An antibody Fv against a bacteriocin-type signal sequence-containing protein from Anaerovibrio

The starting design was an antibody Fv modelled against the helices, strands and loops of a bacteriocin-type signal sequence-containing protein from Anaerovibrio, possibly a single domain of it. All structures and binding changes were computed, and none was measured in the laboratory.

Target sequence: MKMDKLNKLSNDELKQVAGGCDYETSNDSKFLNVLLRGTDYHRCDRYGKFKIFWGSSKRYGPCEDIENSWRVLGIEMVPYAVDHNEYWLNGKLLTRDEAWDYAEKLVGKHLERKDWDW

Starting design: VH: EVQLVESGGGLVQPGRSLRLSCTASGFNFDVIGMSWVRQAPGKGLEWVAEITDEFFDYHTEYAESVKGRFTISRDDSKSIVYLQMNSLRTEDTALYYCTRNMYGVLGPGGKSSIFMDVWGKGTTVTVSS VL: DIQMTQSPSSVSASVGDRVTITCRASQSISKRFNWYQQKPGKAPKLLIYAASNLQSGVPSRFSGSGSGTDFTLTISSLQPEDFASYFCQQSYSSPYTFGGGTKVEME

A model of the two together, with the target as the first chain:
């Protein structure tokens, strides 16, 4: 798949290519890492899906780092291996796109795929 | 930078009305809930009212002491929250702060803890004859 | 309405002292609880949210603990800039009531 075509894929489409919620969590880390640069929020590191997969059960591992970045934005991310990550805001369930949109609006930045997917 | 600037305070007689405004900048206002908190001279803090964002249906809540007299509203296109204060009383005399409400996560599926992470400098309302 | 009983109302302390402020809720509020600092002539400033989470930029000498009805703010070694008033707040249900405040002043 060419880079420009891959850069236009949604998380659901990339899930079909790469498989599983590990890809969603990996993309969250890349998005939040760029979005939260220069802010006072906890800024997680960038993680590939394989690092997510192998480190998901570790104390202070990649998943906890990413979850902490969501939490300081007011969102509880709950990773599910079977289907999609869940994103909760004040008792309401959000889609990933809604959670990303909320984070962008809260921070006052808009990111295109090329800004974070590198 | 995130900023909240209140305006519209002043000296008014009991029974009259006043409208406070709070202009927000440095963040996208339409995804954020807002509150008004007041502080009478030499006294502690009193929460007055809140209004949620569109995602939470612009829900409003009021302290019992102001219910029926005060109305909180917002204009997302202008990033302004208002407090319409009718039938003012001397006990409404205070410095009125505008605050930005954030959600403190306590777990999935439940309502979050609310906290005020950004405060304005306040606008003074004095109600006296 | 949930009542927040904050104590003491004032404390005299010296730089370097450990200062403890407590707040009691009239019903269980889990960790839906915040601490604010207010210096004279200034707006309140958030210190701690959800009982124990330090707000960005708050020095690590500040800590919060508690769950349910009893909550504590601790300043491990008082600094000159910490002489101020402190307010607790429950955020369990509206109205989001504040405690009566604690004035920390120089001995």
């Amino acid at each position: 798949m060419k880079m420009d075509k891959l850069n236009k894929l949604s998380n659901d489409e990339l899930k079909q290519v790469a498989g599983g919620c590990d890809y969603e969590t990996s993309n969250d880390s890349k998005f939040l890492n760029v979005l939260l640069r220069g802010t006072d929020y906890h800024r997680c590191d960038r993680y590939g899906k394989f690092k997510i997969f192998w480190g998901s059960s570790k104390r202070y591992g990649p998943c906890e780092d990413i979850e902490n970045s969501w939490r300081v934005l007011g969102i509880e991310m709950v990773p599910y291996a079977v289907d999609h990550n869940e994103y909760w805001l004040n008792g309401k369930l959000l889609t990933r796109d809604e959670a990303w949109d909320y984070a962008e609006k809260l921070v006052g930045k808009h990111l295109e795929r090329k800004d974070w997917d590198w | 930078e995130v900023q909240l600037v209140e305006s519209g305070g002043g000296l008014v007689q009991p029974g009259r009305s006043l409208r406070l405004s709070c202009t927000a900048s440095g963040f996208n206002f339409d995804v954020i809930g807002m509150s008004w908190v007041r502080q009478a001279p030499g006294k502690g803090l009193e929460w007055v009212a809140e209004i949620t964002d569109e995602f939470f249906d612009y829900h409003t809540e009021y302290a019992e002491s102001v219910k029926g007299r005060f109305t909180i509203s917002r204009d997302d296109s202008k990033s302004i929250v208002y407090l319409q204060m009718n039938s003012l009383r001397t006990e409404d005399t205070a410095l009125y702060y505008c605050t930005r409400n954030m959600y403190g996560v306590l777990g999935p599926g439940g309502k979050s803890s609310i906290f005020m992470d950004v405060w304005g400098k306040g606008t003074t309302v004095t109600v006296s004859s | 309405d949930i009542q927040m009983t904050q104590s003491p109302s004032s404390v005299s302390a010296s730089v370097g002292d450990r200062v403890t402020i407590t707040c009691r809720a009239s019903q269980s509020i889990s960790k839906r609880f915040n601490w604010y600092q207010q210096k004279p002539g200034k707006a309140p400033k958030l210190l701690i949210y959800a009982a124990s989470n330090l707000q960005s930029g708050v020095p690590s000498r500040f800590s919060g603990s508690g769950s349910g009805t009893d909550f504590t703010l601790t300043i491990s070694s008082l600094q000159p800039e910490d002489f101020a008033s402190y307010f607790c707040q429950q955020s369990y249900s509206s109205p989001y009531t504040f405690g009566g405040g604690t004035k920390v002043e120089m001995e």

Binder residues are marked HC (heavy chain) or LC (light chain), and unmarked residues belong to the target. Numbering is sequential along each chain and follows no antibody scheme.

In CDR-H1, HC N28, HC V31 and HC I32 lay along the target helix bearing Y102, K105 and L106. In CDR-H2, HC F55 and HC F56 covered L89, N90, K92 and L94. CDR-H3 reached the stretch from R71 to V78, the segment from W88 to G91, and L106. LC S56 hydrogen bonded to the backbone of D40. Each candidate was compared with its parent sequence, the best design up to that point.

The first mutation was F to M at HC position 27, where phenylalanine had grazed K105 and L106. Once it was introduced, the Fv was predicted to bind about as tightly as before, and the parent stayed. Methionine found no steady contact and HC I32 slipped off L106, apparently at little cost.

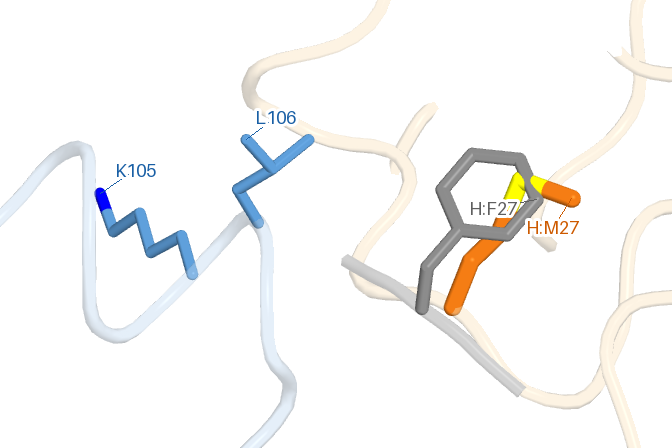
F to M at HC position 27, with the old side chain gray, the new one orange, and target K105 and L106 blue. The close-ups each come from a single predicted structure, whose polar contacts are dashed; the text follows the consensus of the predictions, so the two can differ.

The next candidate combined N to Q at HC position 28 with S to T at HC position 112. The original residues had rested against K105 and N90, respectively, each hydrogen bonding through its backbone. The pair was expected to lower affinity sharply. No reliable pose emerged, so either enlargement could have been responsible.

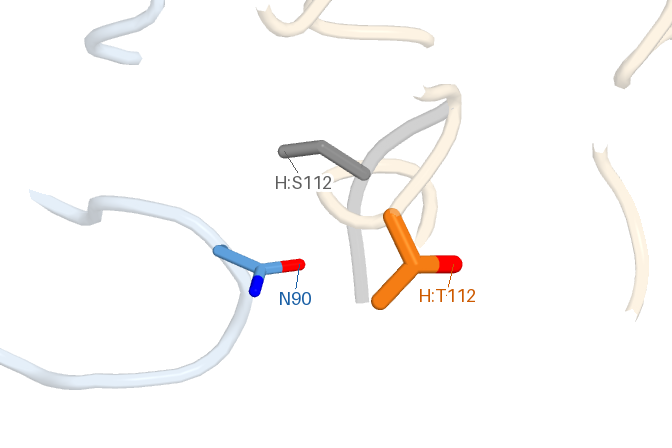
S to T at HC position 112 beside target N90, overlaid on the parent's pose.

G to H at HC position 107 added a side chain where glycine had brushed E76. Its predicted effect was to leave binding much as it was, and it was not kept. Histidine gained no lasting partner, and HC P108 lost contact with W88. The position seemed to have room to spare.

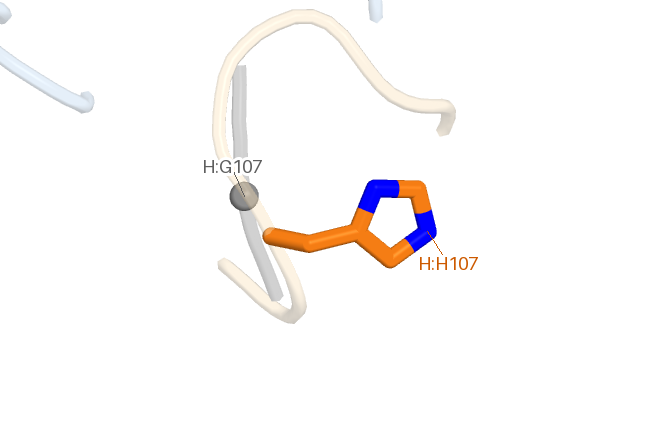
G to H at HC position 107, with no target residue near enough to be drawn.

Y to L at HC position 103 replaced a ring lying against L89 and N90. Compared with the parent sequence, this candidate showed a loss of predicted affinity. Its placement was uncertain, but leucine may have lacked the broad, flat surface needed to cover both residues.

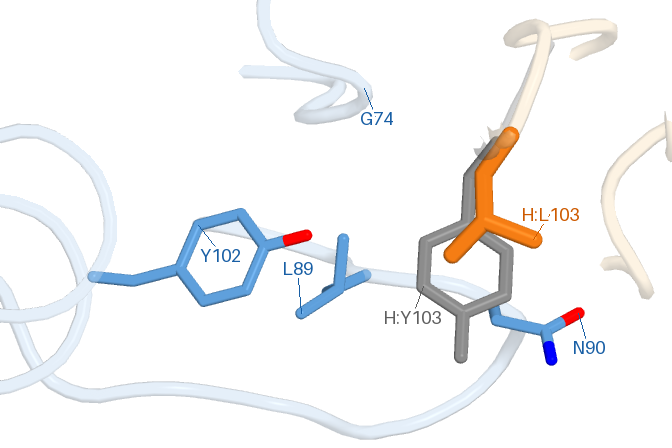
Y to L at HC position 103, with target G74, L89, N90 and Y102.

V to R at HC position 105 altered a residue nestled among R71, G74, I75 and E76. With arginine there, the Fv became a far weaker binder in the prediction, and no dependable pose was found. A long, charged side chain probably could not fit so close to the target, despite the nearby acidic E76.

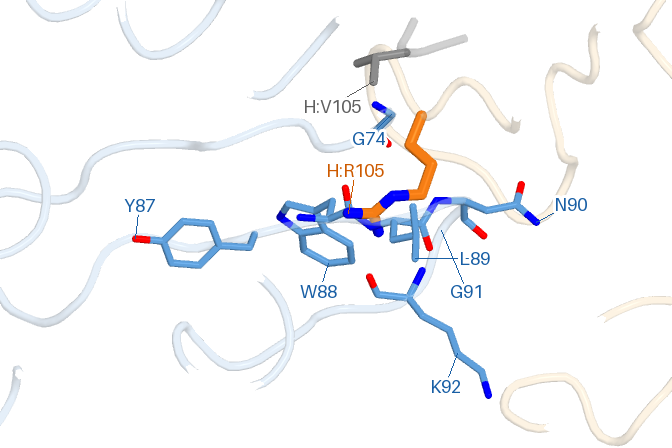
V to R at HC position 105, overlaid on the parent's pose, with target G74 and Y87 through K92.

Y to L at LC position 49 changed a framework residue that had only skimmed V72. The mutation was expected to lower affinity greatly, and the complex could not be modelled with confidence. So faint a contact did not explain the loss; the tyrosine may have supported the neighbouring binding loops.

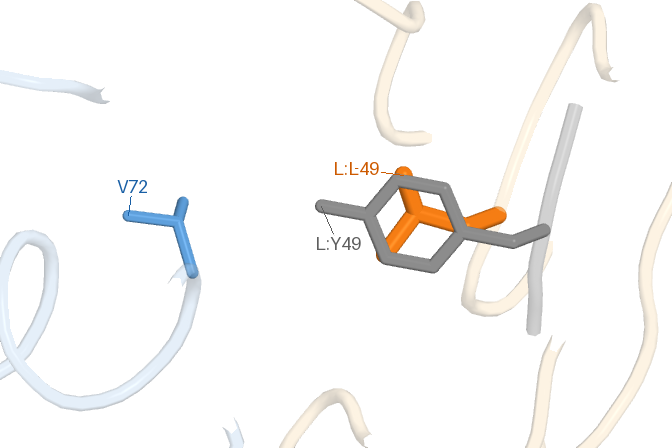
Y to L at LC position 49 near target V72.

F to L at HC position 55 was paired with V to A at HC position 105. Phenylalanine had covered K92 and L94, with a backbone hydrogen bond to K92, while valine had met R71 and G74 through E76. The computed effect was to strengthen binding, and this candidate became the parent sequence. Leucine retained both packing partners without the hydrogen bond, and alanine touched G74 and E76. New hydrogen bonds joined the HC G107 backbone to E76 and LC S56 to D40. Alanine may have let CDR-H3 settle closer, consistent with the arginine result, although neither mutation was tested alone.

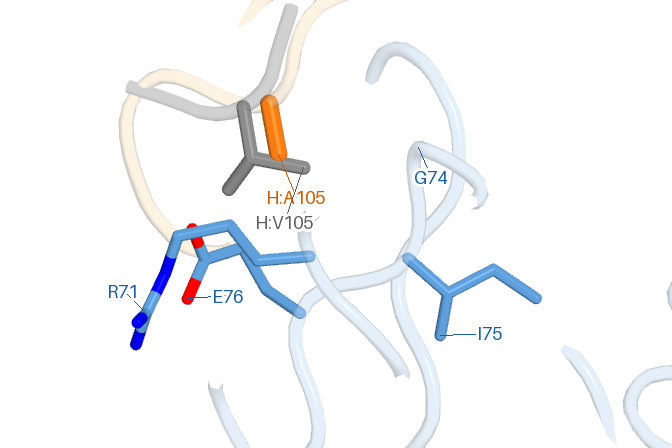
V to A at HC position 105, with target R71, G74, I75 and E76.

L to T at HC position 55 came with Y to V at LC position 49. Leucine had leaned on K92 and L94, whereas the tyrosine now had no steady target contact. Relative to the parent, the candidate lost predicted affinity. Threonine made a backbone hydrogen bond to K92 but gave up the packing, and valine did not engage the target. Lost nonpolar surface, poorer framework support, or both could have accounted for this.

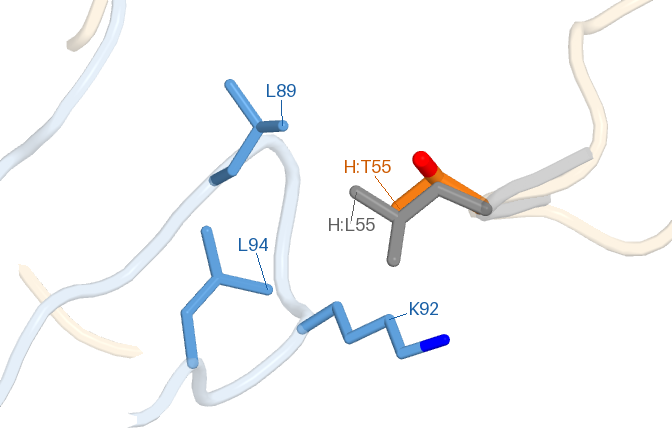
L to T at HC position 55, with target L89, K92 and L94.

Another candidate carried I to F at HC position 32 and K to E at HC position 111. Isoleucine had made only glancing contact with L106, as had lysine with N90 and G91. Once both were introduced, the Fv was predicted to bind more tightly, and both were carried forward. Phenylalanine packed against L106 and HC M102 reached L73, while glutamate had no steady partner and HC P108 left E76, V78 and W88. Fuller hydrophobic packing was a plausible cause, but the charge reversal could also have contributed.

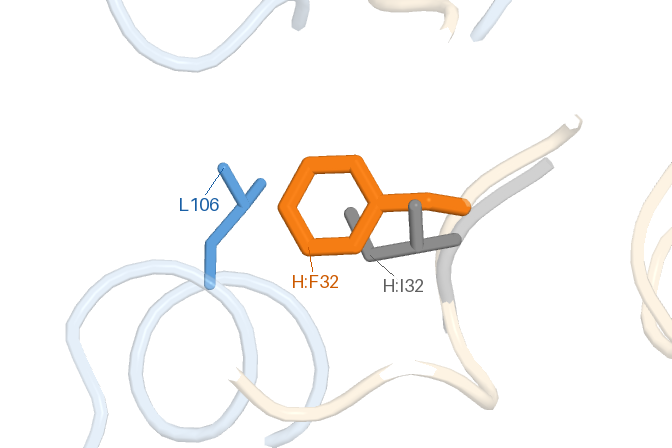
I to F at HC position 32 beside target L106.

N to D at HC position 28 was combined with F to Y at HC position 56. Asparagine had touched K105 and hydrogen bonded to its backbone, and phenylalanine had lain across L89, N90 and K92. These mutations were expected to reduce affinity severely, and they gave no trustworthy pose. Aspartate lacks the amide's hydrogen bond donor, and tyrosine adds a hydroxyl that is costly to bury unpaired, so either might have been at fault.

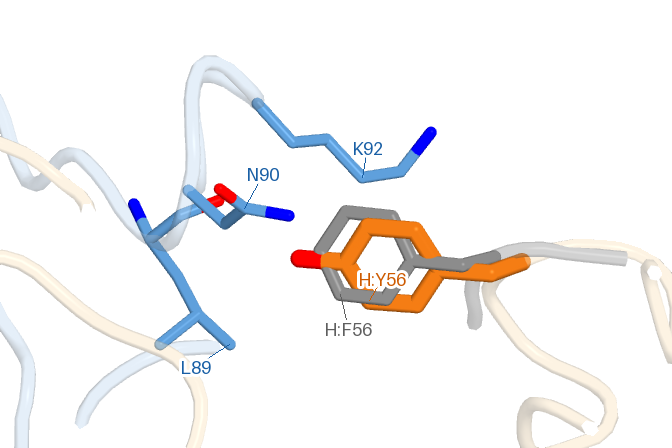
F to Y at HC position 56, overlaid on the parent's pose, with target L89, N90 and K92.

G to F at HC position 104 changed a residue with no consistent target contact. Its modelled effect was to strengthen binding, and the candidate became the new parent. The ring lay against R71 and V72. Next to it, HC A105 gained a backbone-to-backbone hydrogen bond with R71 and contact with I75, while HC V31 reached L106. The ring probably covered V72 and the nonpolar stem of R71, steadying the loop against this helix.

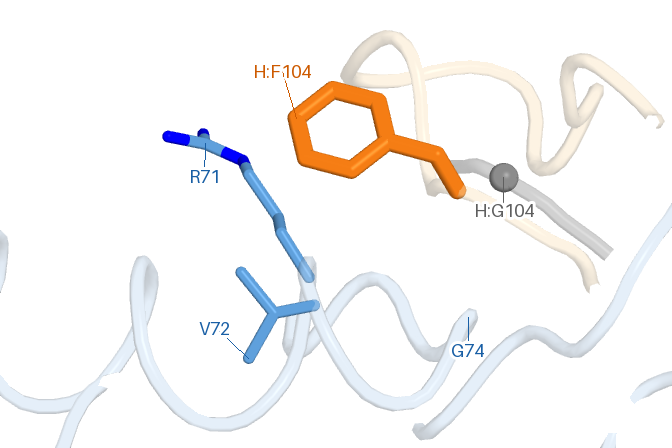
G to F at HC position 104, with target R71, V72 and G74.

F to R at HC position 104 then replaced that ring on R71 and V72. Against the parent sequence, this candidate showed a drop in computed affinity. Arginine touched V72 and hydrogen bonded to its backbone but lost R71. The bond apparently did not repay the lost packing, and like charges may have repelled.

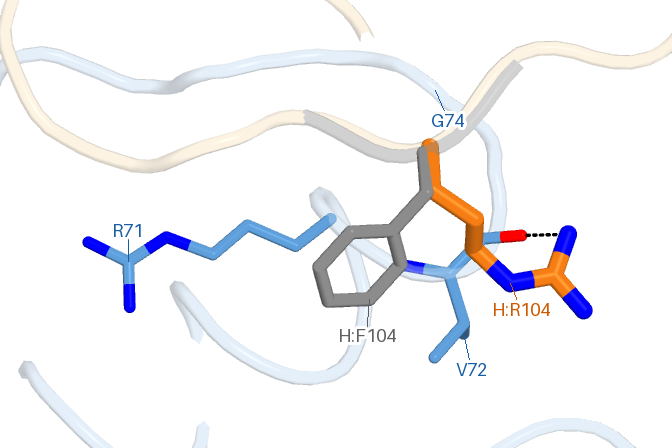
F to R at HC position 104, with target R71, V72 and G74.

S to N at LC position 56 exchanged a serine that had touched and hydrogen bonded to D40. With this mutation, the Fv was predicted to be neither appreciably tighter nor weaker, and serine was retained. Asparagine stayed against D40 and bonded to its backbone, although HC G110 and HC S112 lost backbone hydrogen bonds to N90. Either small polar residue seemed adequate.

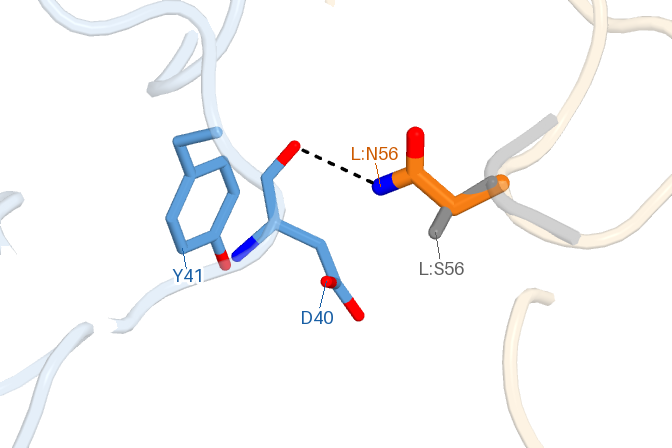
S to N at LC position 56, with target D40 and Y41.

F to E at HC position 104 was tried with E to N at HC position 111. The ring had covered R71 and V72, and the glutamate in this parent had grazed N90 and G91. Together they were expected to lower affinity steeply. HC E104 merely brushed R71 and G74, HC N111 remained peripheral, and HC V31 lost L106. Removal of the ring was the likelier cause, and a charge opposite to that of R71 seemed no substitute.

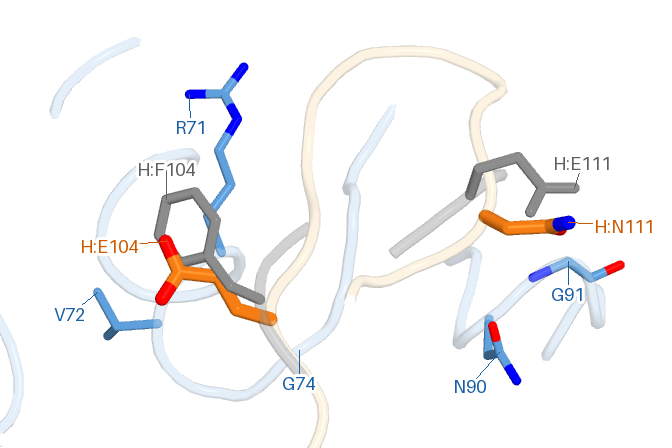
F to E at HC position 104 and E to N at HC position 111, with target R71, V72, G74, N90 and G91.

F to I at HC position 32 accompanied Y to W at HC position 103. Phenylalanine had pressed on L106, while tyrosine had covered L89 and N90 and shared a backbone hydrogen bond with G74. The predicted effect was to weaken binding. Isoleucine scarcely reached L106, tryptophan kept the packing but not the G74 bond, and HC G110 lost its bond to N90. The cost could have arisen at either site.

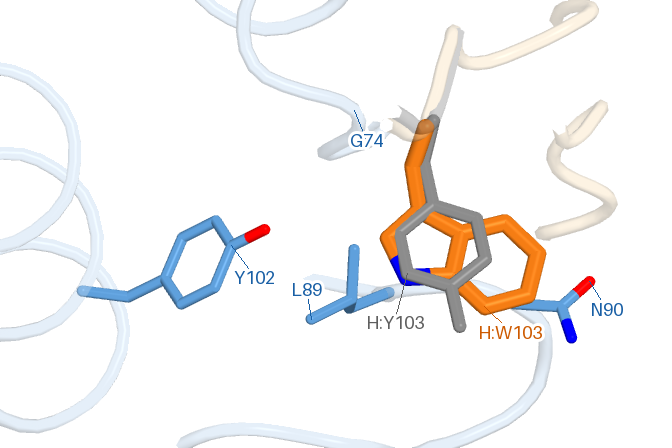
Y to W at HC position 103, with target G74, L89, N90 and Y102.

G to Y at HC position 107 was joined by G to S at HC position 110. The former glycine had made a backbone hydrogen bond to E76, and the latter to N90 and G91. Compared with the parent, the candidate showed essentially no change in predicted affinity and was not adopted. Tyrosine met R71, while serine touched W88 and bonded through its backbone to E76 and G91. The contacts appeared to have been traded without net gain.

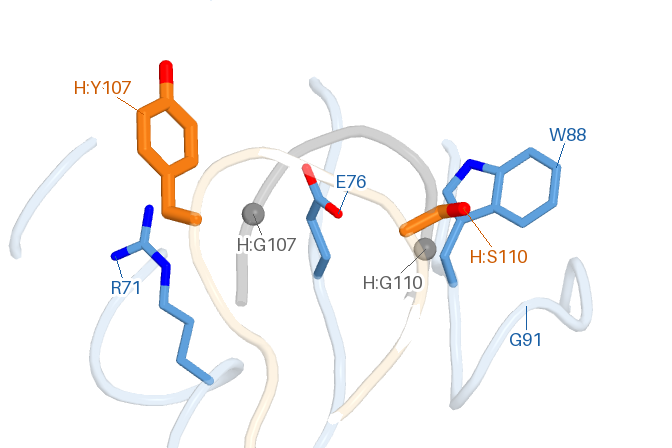
G to Y at HC position 107 and G to S at HC position 110, with target R71, E76, W88 and G91.

The best design overall carried five HC mutations: I to F at position 32, F to L at 55, G to F at 104, V to A at 105 and K to E at 111. Its interface was modelled with confidence, and its predicted binding was far better than that of the starting design.

Final design: VH: EVQLVESGGGLVQPGRSLRLSCTASGFNFDVFGMSWVRQAPGKGLEWVAEITDELFDYHTEYAESVKGRFTISRDDSKSIVYLQMNSLRTEDTALYYCTRNMYFALGPGGESSIFMDVWGKGTTVTVSS VL: DIQMTQSPSSVSASVGDRVTITCRASQSISKRFNWYQQKPGKAPKLLIYAASNLQSGVPSRFSGSGSGTDFTLTISSLQPEDFASYFCQQSYSSPYTFGGGTKVEME

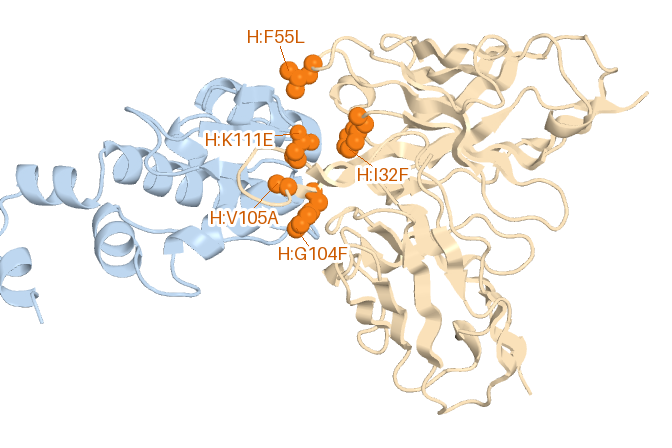
The final complex, with the target pale blue, the binder pale orange, and side chains that differ from the start as orange spheres.

For this target, the predictions favored a CDR-H3 with tyrosine at HC 103 against L89 and N90, phenylalanine at HC 104 over R71 and V72, and a small residue at HC 105. Hydrophobic cover of L106 by HC F32 and HC M102, and of the L89 to L94 segment by HC L55 and HC F56, completed the core, although none of these was tested singly. Compact polar residues at HC 28, HC 112 and LC 56 supplied hydrogen bonds, while HC 27, HC 107 and HC 110 tolerated the substitutions tried. The predictions disfavored charge in place of the ring at HC 104, a long charged side chain at HC 105, and aliphatic replacements for the tyrosines at HC 103 and LC 49, even though the latter hardly met the target.